Interface mutations in a minibinder against RNA pyrophosphohydrolase

The target is RNA pyrophosphohydrolase from Gammaproteobacteria.

Target sequence: MIDQDGFRLNVGIILAHPTGSVLWARRRGEDAWQFPQGGMQSGETPEDTLYRELHEELGIAKHQVFVLAQTAGWLRYRLPKSLIRPRGKKTCVGQKQRWYLLALTDPFTQPDLDATDHPEFDAYQWVSYWYPLGQVIPFKRDVYRQAMMELAPALRWFGPMAC

Starting binder sequence: MVDVQRQPKATIFRFPRDPRRVKEDVVRLLREYLGFSEEDARRIAEEAARLLERYKAFEAEVDGKTYNILVRPYGNLYQLLVGEV

Here is the predicted structure of the unmutated complex.
């Protein structure tokens, strides 16, 4: 859904492994890595979107995660002008996002990128929490920084498994 | 301005890493901070202690709600994680 200001309502997902690494995924057919994210459908709350995208993109059910934290409000980024298509009633100029930090309940759970017939990602890696901030496409970086700074305390409180 | 949001339904406790006291400490935390009945708290604490060395979460139903429960080592502490499903 696009709001009256042209921002697409969206949810971002930081999925932590019990060891403290986070899931970083490559878009299908592209050399472009990102945290999982997805647009809100009509009538969904951000939490409804969270669980739908978690299943669609990663094949993970709601009972397989703890929801450790979420961002307090909306975080916005604008698309570069070269990516904005001029036209009709609902021009998308950017996204506004709620971000969630999740942790797997079981260190042996494996994401399934082929859980649906329309996979968004074709690869994933478990990386250190801050690694994505240096890798993400520049126009998303400020939102990533804000979300990751806001959610970092909850990850520290959760704490990785010790050997 | 940043809106204040309710946190997700996960509560994390930390308590001393004493295997002999895990059940007692879990019962106390569930009763005192989450209001679970003695019966429900003891049932959950028994299962958490049984699974402690396996690092495995389990589901429990309390008053019609389903929770993910995990007790795990964390340095010189244990953590108890309770998340509504």
């Amino acid at each position: 859904m696009i709001d009256q200001d042209g921002f697409r309502l969206n949810v971002g997902i930081i999925l932590a492994h019990p060891t403290g690494s986070v899931l970083w995924a490559r878009r299908r057919g592209e050399d472009a890595w990102q945290f999982p994210q997805g647009g809100m459908q009509s009538g969904e709350t951000p939490e409804d979107t969270l669980y739908r995208e978690l299943h669609e993109e990663l094949g993970i059910a709601k009972h397989q995660v703890f929801v450790l934290a979420q961002t307090a409000g909306w975080l916005r980024y604008r698309l570069p002008k070269s990516l904005i298509r001029p036209r009709g009633k609902k021009t998308c100029v950017g996204q506004k996002q709620r971000w969630y930090l999740l942790a797997l309940t079981d260190p042996f759970t494996q994401p399934d990128l082929d859980a649906t017939d329309h996979p968004e990602f074709d690869a994933y890696q478990w990386v250190s929490y801050w690694y994505p901030l240096g890798q993400v496409i520049p126009f998303k970086r400020d939102v990533y920084r804000q979300a990751m700074m806001e959610l970092a305390p909850a990850l520290r409180w959760f704490g990785p498994m010790a050997c | 301005m940043v809106d204040v949001q309710r946190q997700p339904k996960a509560t994390i406790f930390r308590f001393p890493r004493d295997p002999r006291r895990v059940k007692e400490d879990v019962v106390r935390l569930l009763r005192e901070y989450l209001g679970f009945s003695e019966e429900d708290a003891r049932r959950i604490a028994e299962e958490a202690a049984r699974l402690l060395e396996r690092y495995k979460a389990f589901e429990a139903e309390v008053d019609g709600k389903t929770y993910n429960i995990l007790v795990r080592p964390y340095g010189n502490l244990y953590q108890l994680l309770v998340g509504e499903v």

All structures and effects on binding described here come from computational prediction and assessment of the interface, not from measurement.

1. The first mutant carries A10V in the binder's second strand, where alanine only grazes target V67. Predicted binding is much stronger, and the mutant becomes the running best. Valine rests against target L68, and binder Y55 gains contacts with target P18 and P107. The larger nonpolar side chain probably fills space that alanine leaves open beside the target strand.

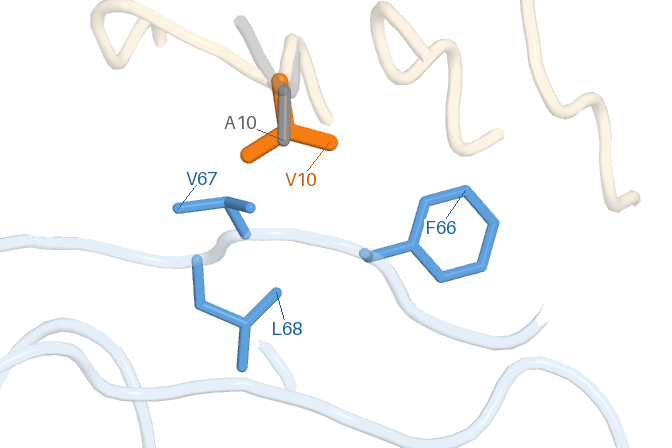
A10V beside target F66, V67 and L68, with the old side chain in gray, the new one in orange and target residues in blue. Here and below, any dashes link polar atoms that lie close in one sampled model; the discussion ignores those that don't recur across predictions.

2. V85Q changes the binder's last residue, a valine lying against K62 and H63 in a target helix. Computed binding goes down, so valine stays. Glutamine touches only K62, while binder Y55 leaves target P18 and binder Q79 loses a hydrogen bond to the backbone of target W157. In this background, the cost may be spread across the interface.

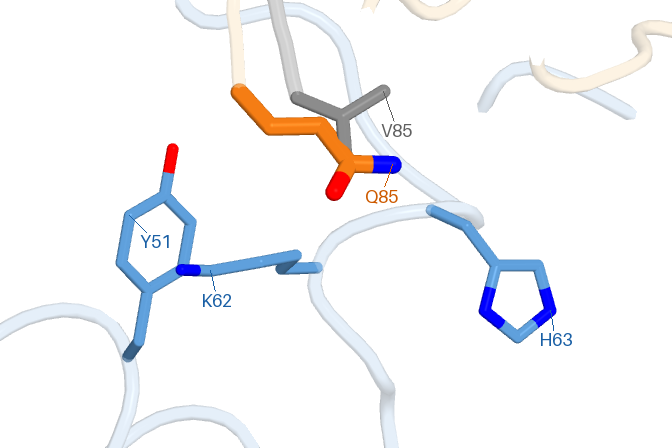
V85Q with target Y51, K62 and H63.

3. V4K and Y74F are made together. Binder V4, in the first strand, only brushes target W157, and Y74, in the fourth, lies against target G159. The pair is predicted to be deleterious and is dropped. Lysine finds no steady partner, while phenylalanine keeps the G159 contact. Binder V10 gains target F66, but binder Q79 loses its hydrogen bond to W157. Neither mutation can be blamed alone.

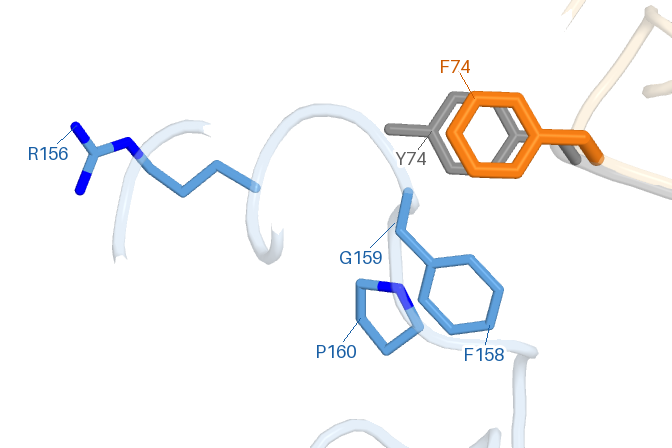
Y74F with target R156, F158, G159 and P160.

4. N68V and Y74E both alter the fourth strand. Binder N68 hydrogen-bonds to the backbone of target H63 and V65 and touches H63 and F66, while binder Y74 meets target G159. Predicted binding is greatly reduced, and the running best stands. The mutant cannot be placed reliably on the target, so its contacts are unknown. Valine's inability to form side-chain hydrogen bonds is a plausible cause, as is the new charge at position 74.

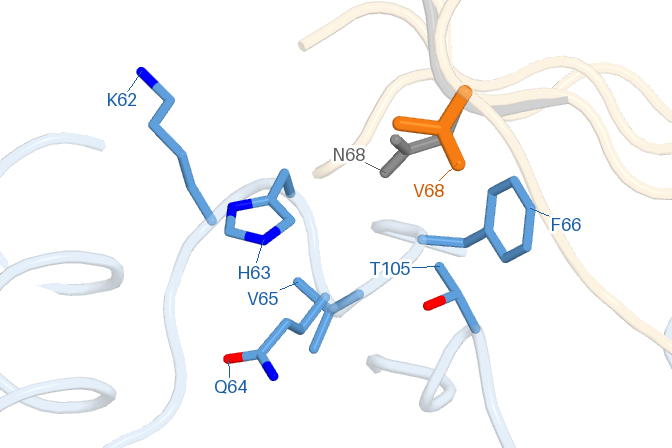
N68V laid onto the earlier design's pose, with target K62, H63, V65, F66 and T105.

5. D3E and Q5F change two first-strand residues that both touch target W157. This mutant is a better predicted binder and becomes the running best. Both new side chains keep that contact, F5 also reaches target A154, and binder R14 gains a hydrogen bond to the backbone of target R156. An aromatic ring may suit this nonpolar helix surface, but the two contributions are not separated.

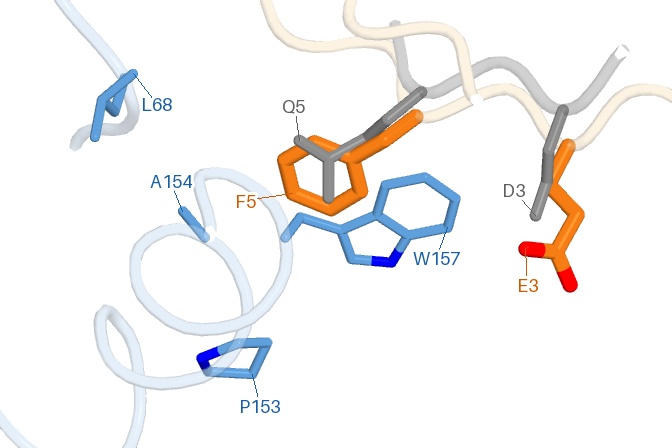
Q5F and D3E with target L68, P153, A154 and W157.

6. Q7K replaces a first-strand glutamine resting on target L68, and A57G replaces a loop alanine in marginal contact with target T105. Predicted binding is weaker, and neither is kept. Lysine scarcely reaches L68, while glycine forms a backbone-to-backbone hydrogen bond with T105, and further contacts appear at target H63 and P18. Poorer packing at L68 or a more flexible loop may outweigh these gains.

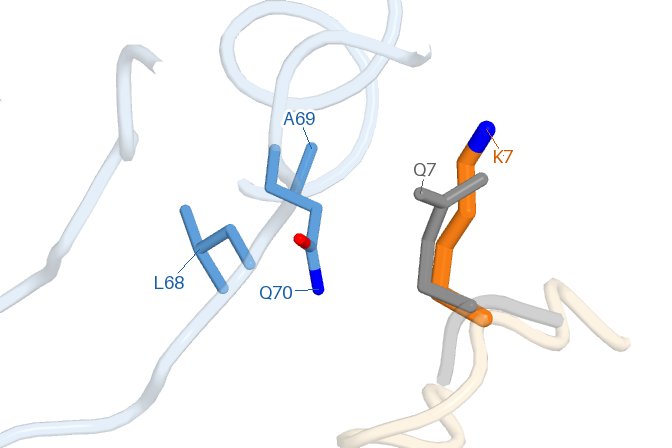
Q7K with target L68, A69 and Q70.

7. K9N alters a binder loop lysine that forms a salt bridge with target E47 and leans on target V67. Computed binding goes down, and lysine is retained. Asparagine still touches V67 and hydrogen-bonds to E47. A neutral amide is probably a poor substitute for a positive charge opposite this carboxylate.

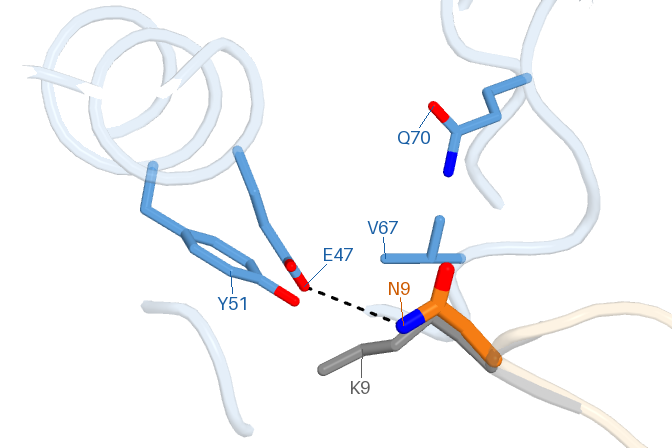
K9N with target E47, Y51, V67 and Q70.

8. V4I enlarges the first-strand valine that skims target W157. Predicted binding is essentially unchanged, and the running best keeps valine. Isoleucine makes the same marginal contact, which suggests that its extra carbon finds nothing to pack against.

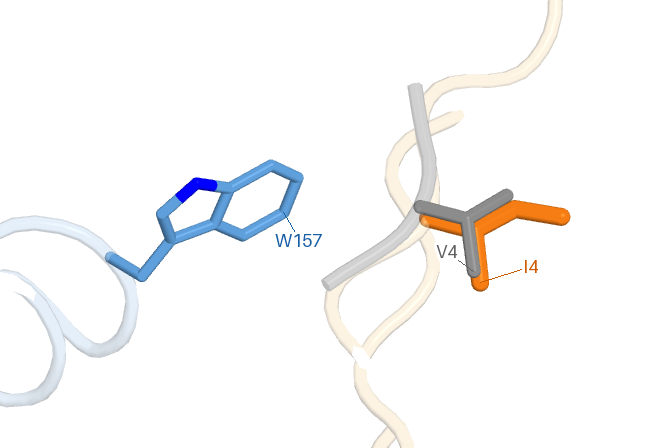
V4I with target W157.

9. V85A shortens the terminal valine that contacts target K62 and H63. The result is a poorer predicted binder, which is set aside. Alanine loses H63 and hardly reaches K62, so a methyl group appears too small to cover this patch.

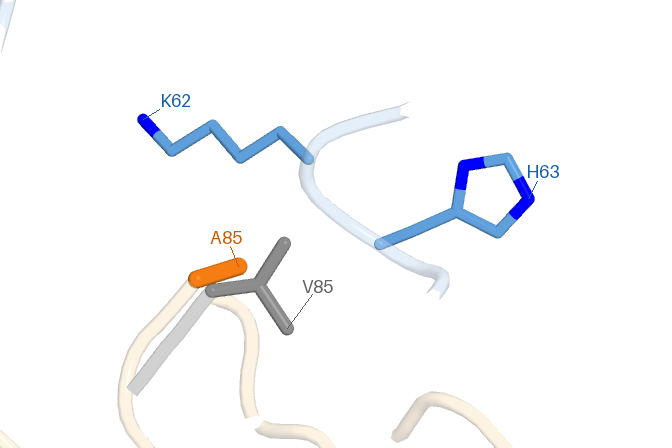
V85A with target K62 and H63.

10. F5Y is paired with L81I. Binder F5 lies on target A154 and W157, and L81, in the fifth strand, sits against target F66 and F158. The combination is predicted to be neutral and is not carried forward. Both replacements keep the same partners, probably because one remains aromatic and the other aliphatic.

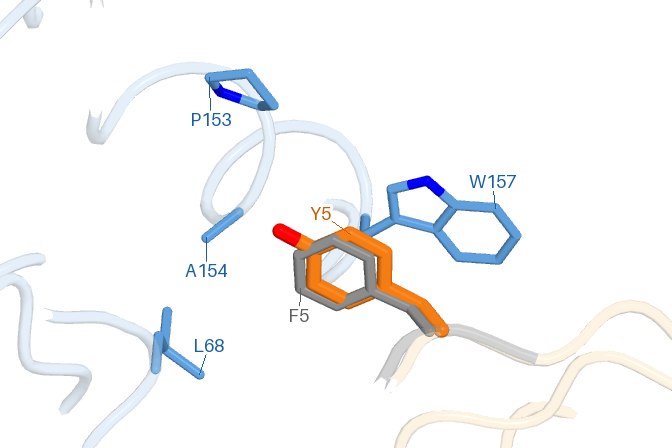
F5Y with target L68, P153, A154 and W157.

11. F5Y now accompanies K9F, changing the ring on target A154 and W157 and the lysine on target E47 and V67. Predicted binding is reduced, leaving the running best in place. Tyrosine preserves the ring's contacts, while F9 touches E47 and V67 without a salt bridge. Among other shifts, binder Q7 leaves target L68 and binder V85 leaves target H63. Since F5Y is tolerated in mutant 10, the lost charge is the likelier cause.

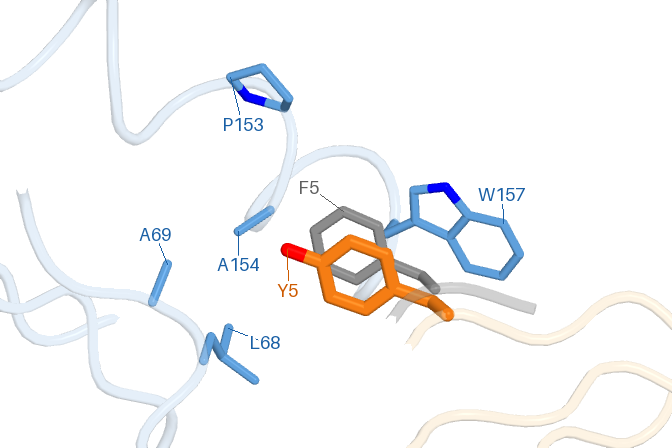
F5Y with target L68, A69, P153, A154 and W157.

12. E3D and F5N shrink two binder residues that rest on target W157, with F5 also covering target A154. Computed binding stays about level, and E3 and F5 remain in the running best. Both new residues touch W157, but the A154 contact disappears, as does the hydrogen bond from binder R14 to target R156. The contacts do not explain why giving up the gains of mutant 5 costs so little, and a ring at position 5 seems dispensable.

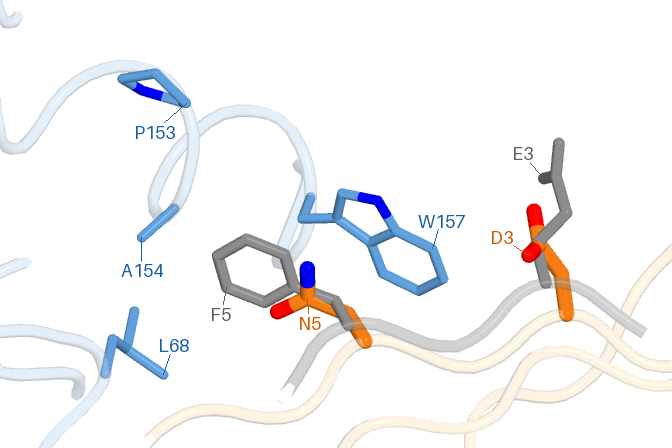
F5N and E3D with target L68, P153, A154 and W157.

13. K9W puts tryptophan in place of the lysine that pairs with target E47 and touches target V67. The mutation is predicted to be deleterious and is discarded. Tryptophan hydrogen-bonds to E47 and spreads over target E47, V67, Q70 and Y100, while binder Q7 loses target L68. As with asparagine and phenylalanine, neutral contacts apparently cannot make up for the salt bridge.

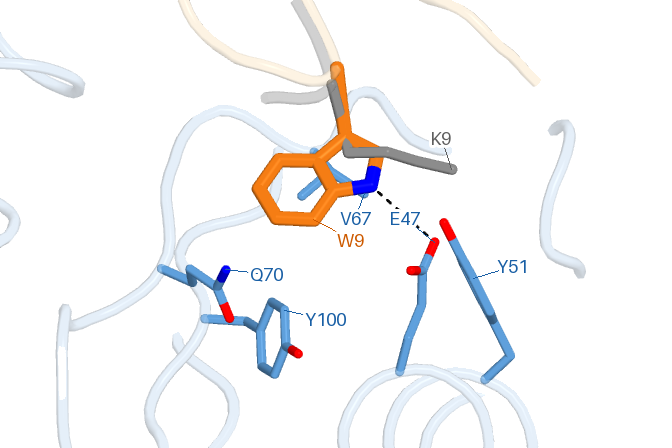
K9W with target E47, Y51, V67, Q70 and Y100.

14. Y74F and V85Q are combined, replacing the tyrosine on target G159 and the valine on target K62 and H63. Predicted binding is improved, and both enter the running best. F74 stays on G159, while Q85 touches K62 and makes a backbone hydrogen bond to target Y51. Binder E59 and N68 now pack against H63; N68 also leaves target T105 and moves a hydrogen bond from the backbone of H63 to that of K62. Binder R14 loses its bond to target R156. Each mutation appears earlier in a poorer predicted binder, so the benefit may depend on their pairing or on the presence of E3 and F5.

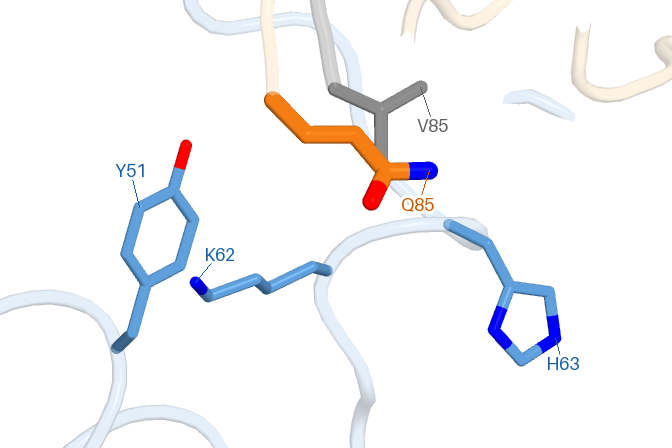
V85Q beside target Y51, K62 and H63.

15. L81D and E84H alter the fifth strand, where L81 contacts target F66 and F158, and E84 only grazes target Y51. Computed binding goes down sharply, and neither is kept. Aspartate retains F66 but loses F158, histidine has no steady partner, and binder R72 also loses its packing and hydrogen bond with F158. A carboxylate placed against two nonpolar rings is the likely cause, although E84H is not tested alone.

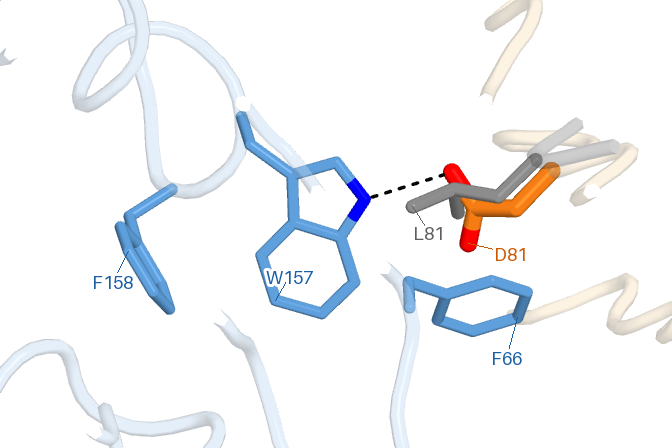
L81D with target F66, W157 and F158.

The best design overall is mutant 14, which carries D3E, Q5F, A10V, Y74F and V85Q. Its predicted binding is much stronger than that of the starting binder, and its interface is modelled with confidence.

Final binder sequence: MVEVFRQPKVTIFRFPRDPRRVKEDVVRLLREYLGFSEEDARRIAEEAARLLERYKAFEAEVDGKTYNILVRPFGNLYQLLVGEQ

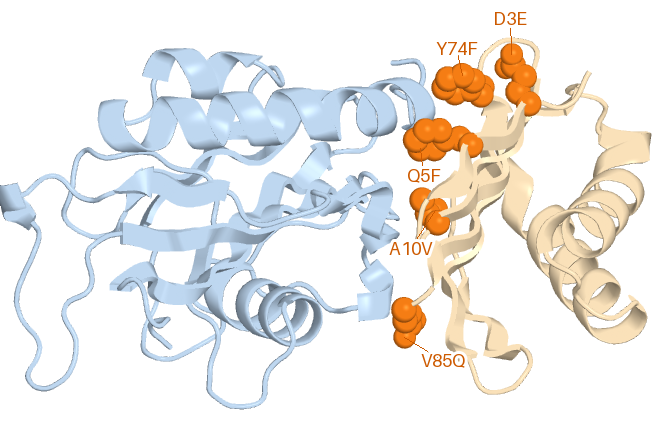
The final complex, with the target in pale blue, the binder in pale orange and side chains that differ from the start as orange spheres.

The predictions favor a binder that covers target F66, L68, W157 and F158 with nonpolar side chains, here binder V10, I12, L70 and L81. Valine is strongly preferred to alanine at position 10, and position 81 appears to accept leucine or isoleucine. Around this core, binder K9 supplies a positive charge for target E47, while binder R14, N68, R72 and Q79 hydrogen-bond to the target backbone. The roles of binder I12, R14, L70, R72 and Q79 rest on modelled contacts alone.

At the edges, the predicted preferences depend on context. Binder positions 3 and 5 accept several side chains against target W157, and glutamine at position 85 is favored only alongside F74 in the background containing E3 and F5. The predictions argue against neutral replacements for binder K9 and against alanine at position 85. From paired mutations, they also suggest avoiding a charge at position 81, and the loss of the N68 amide together with an acid at position 74.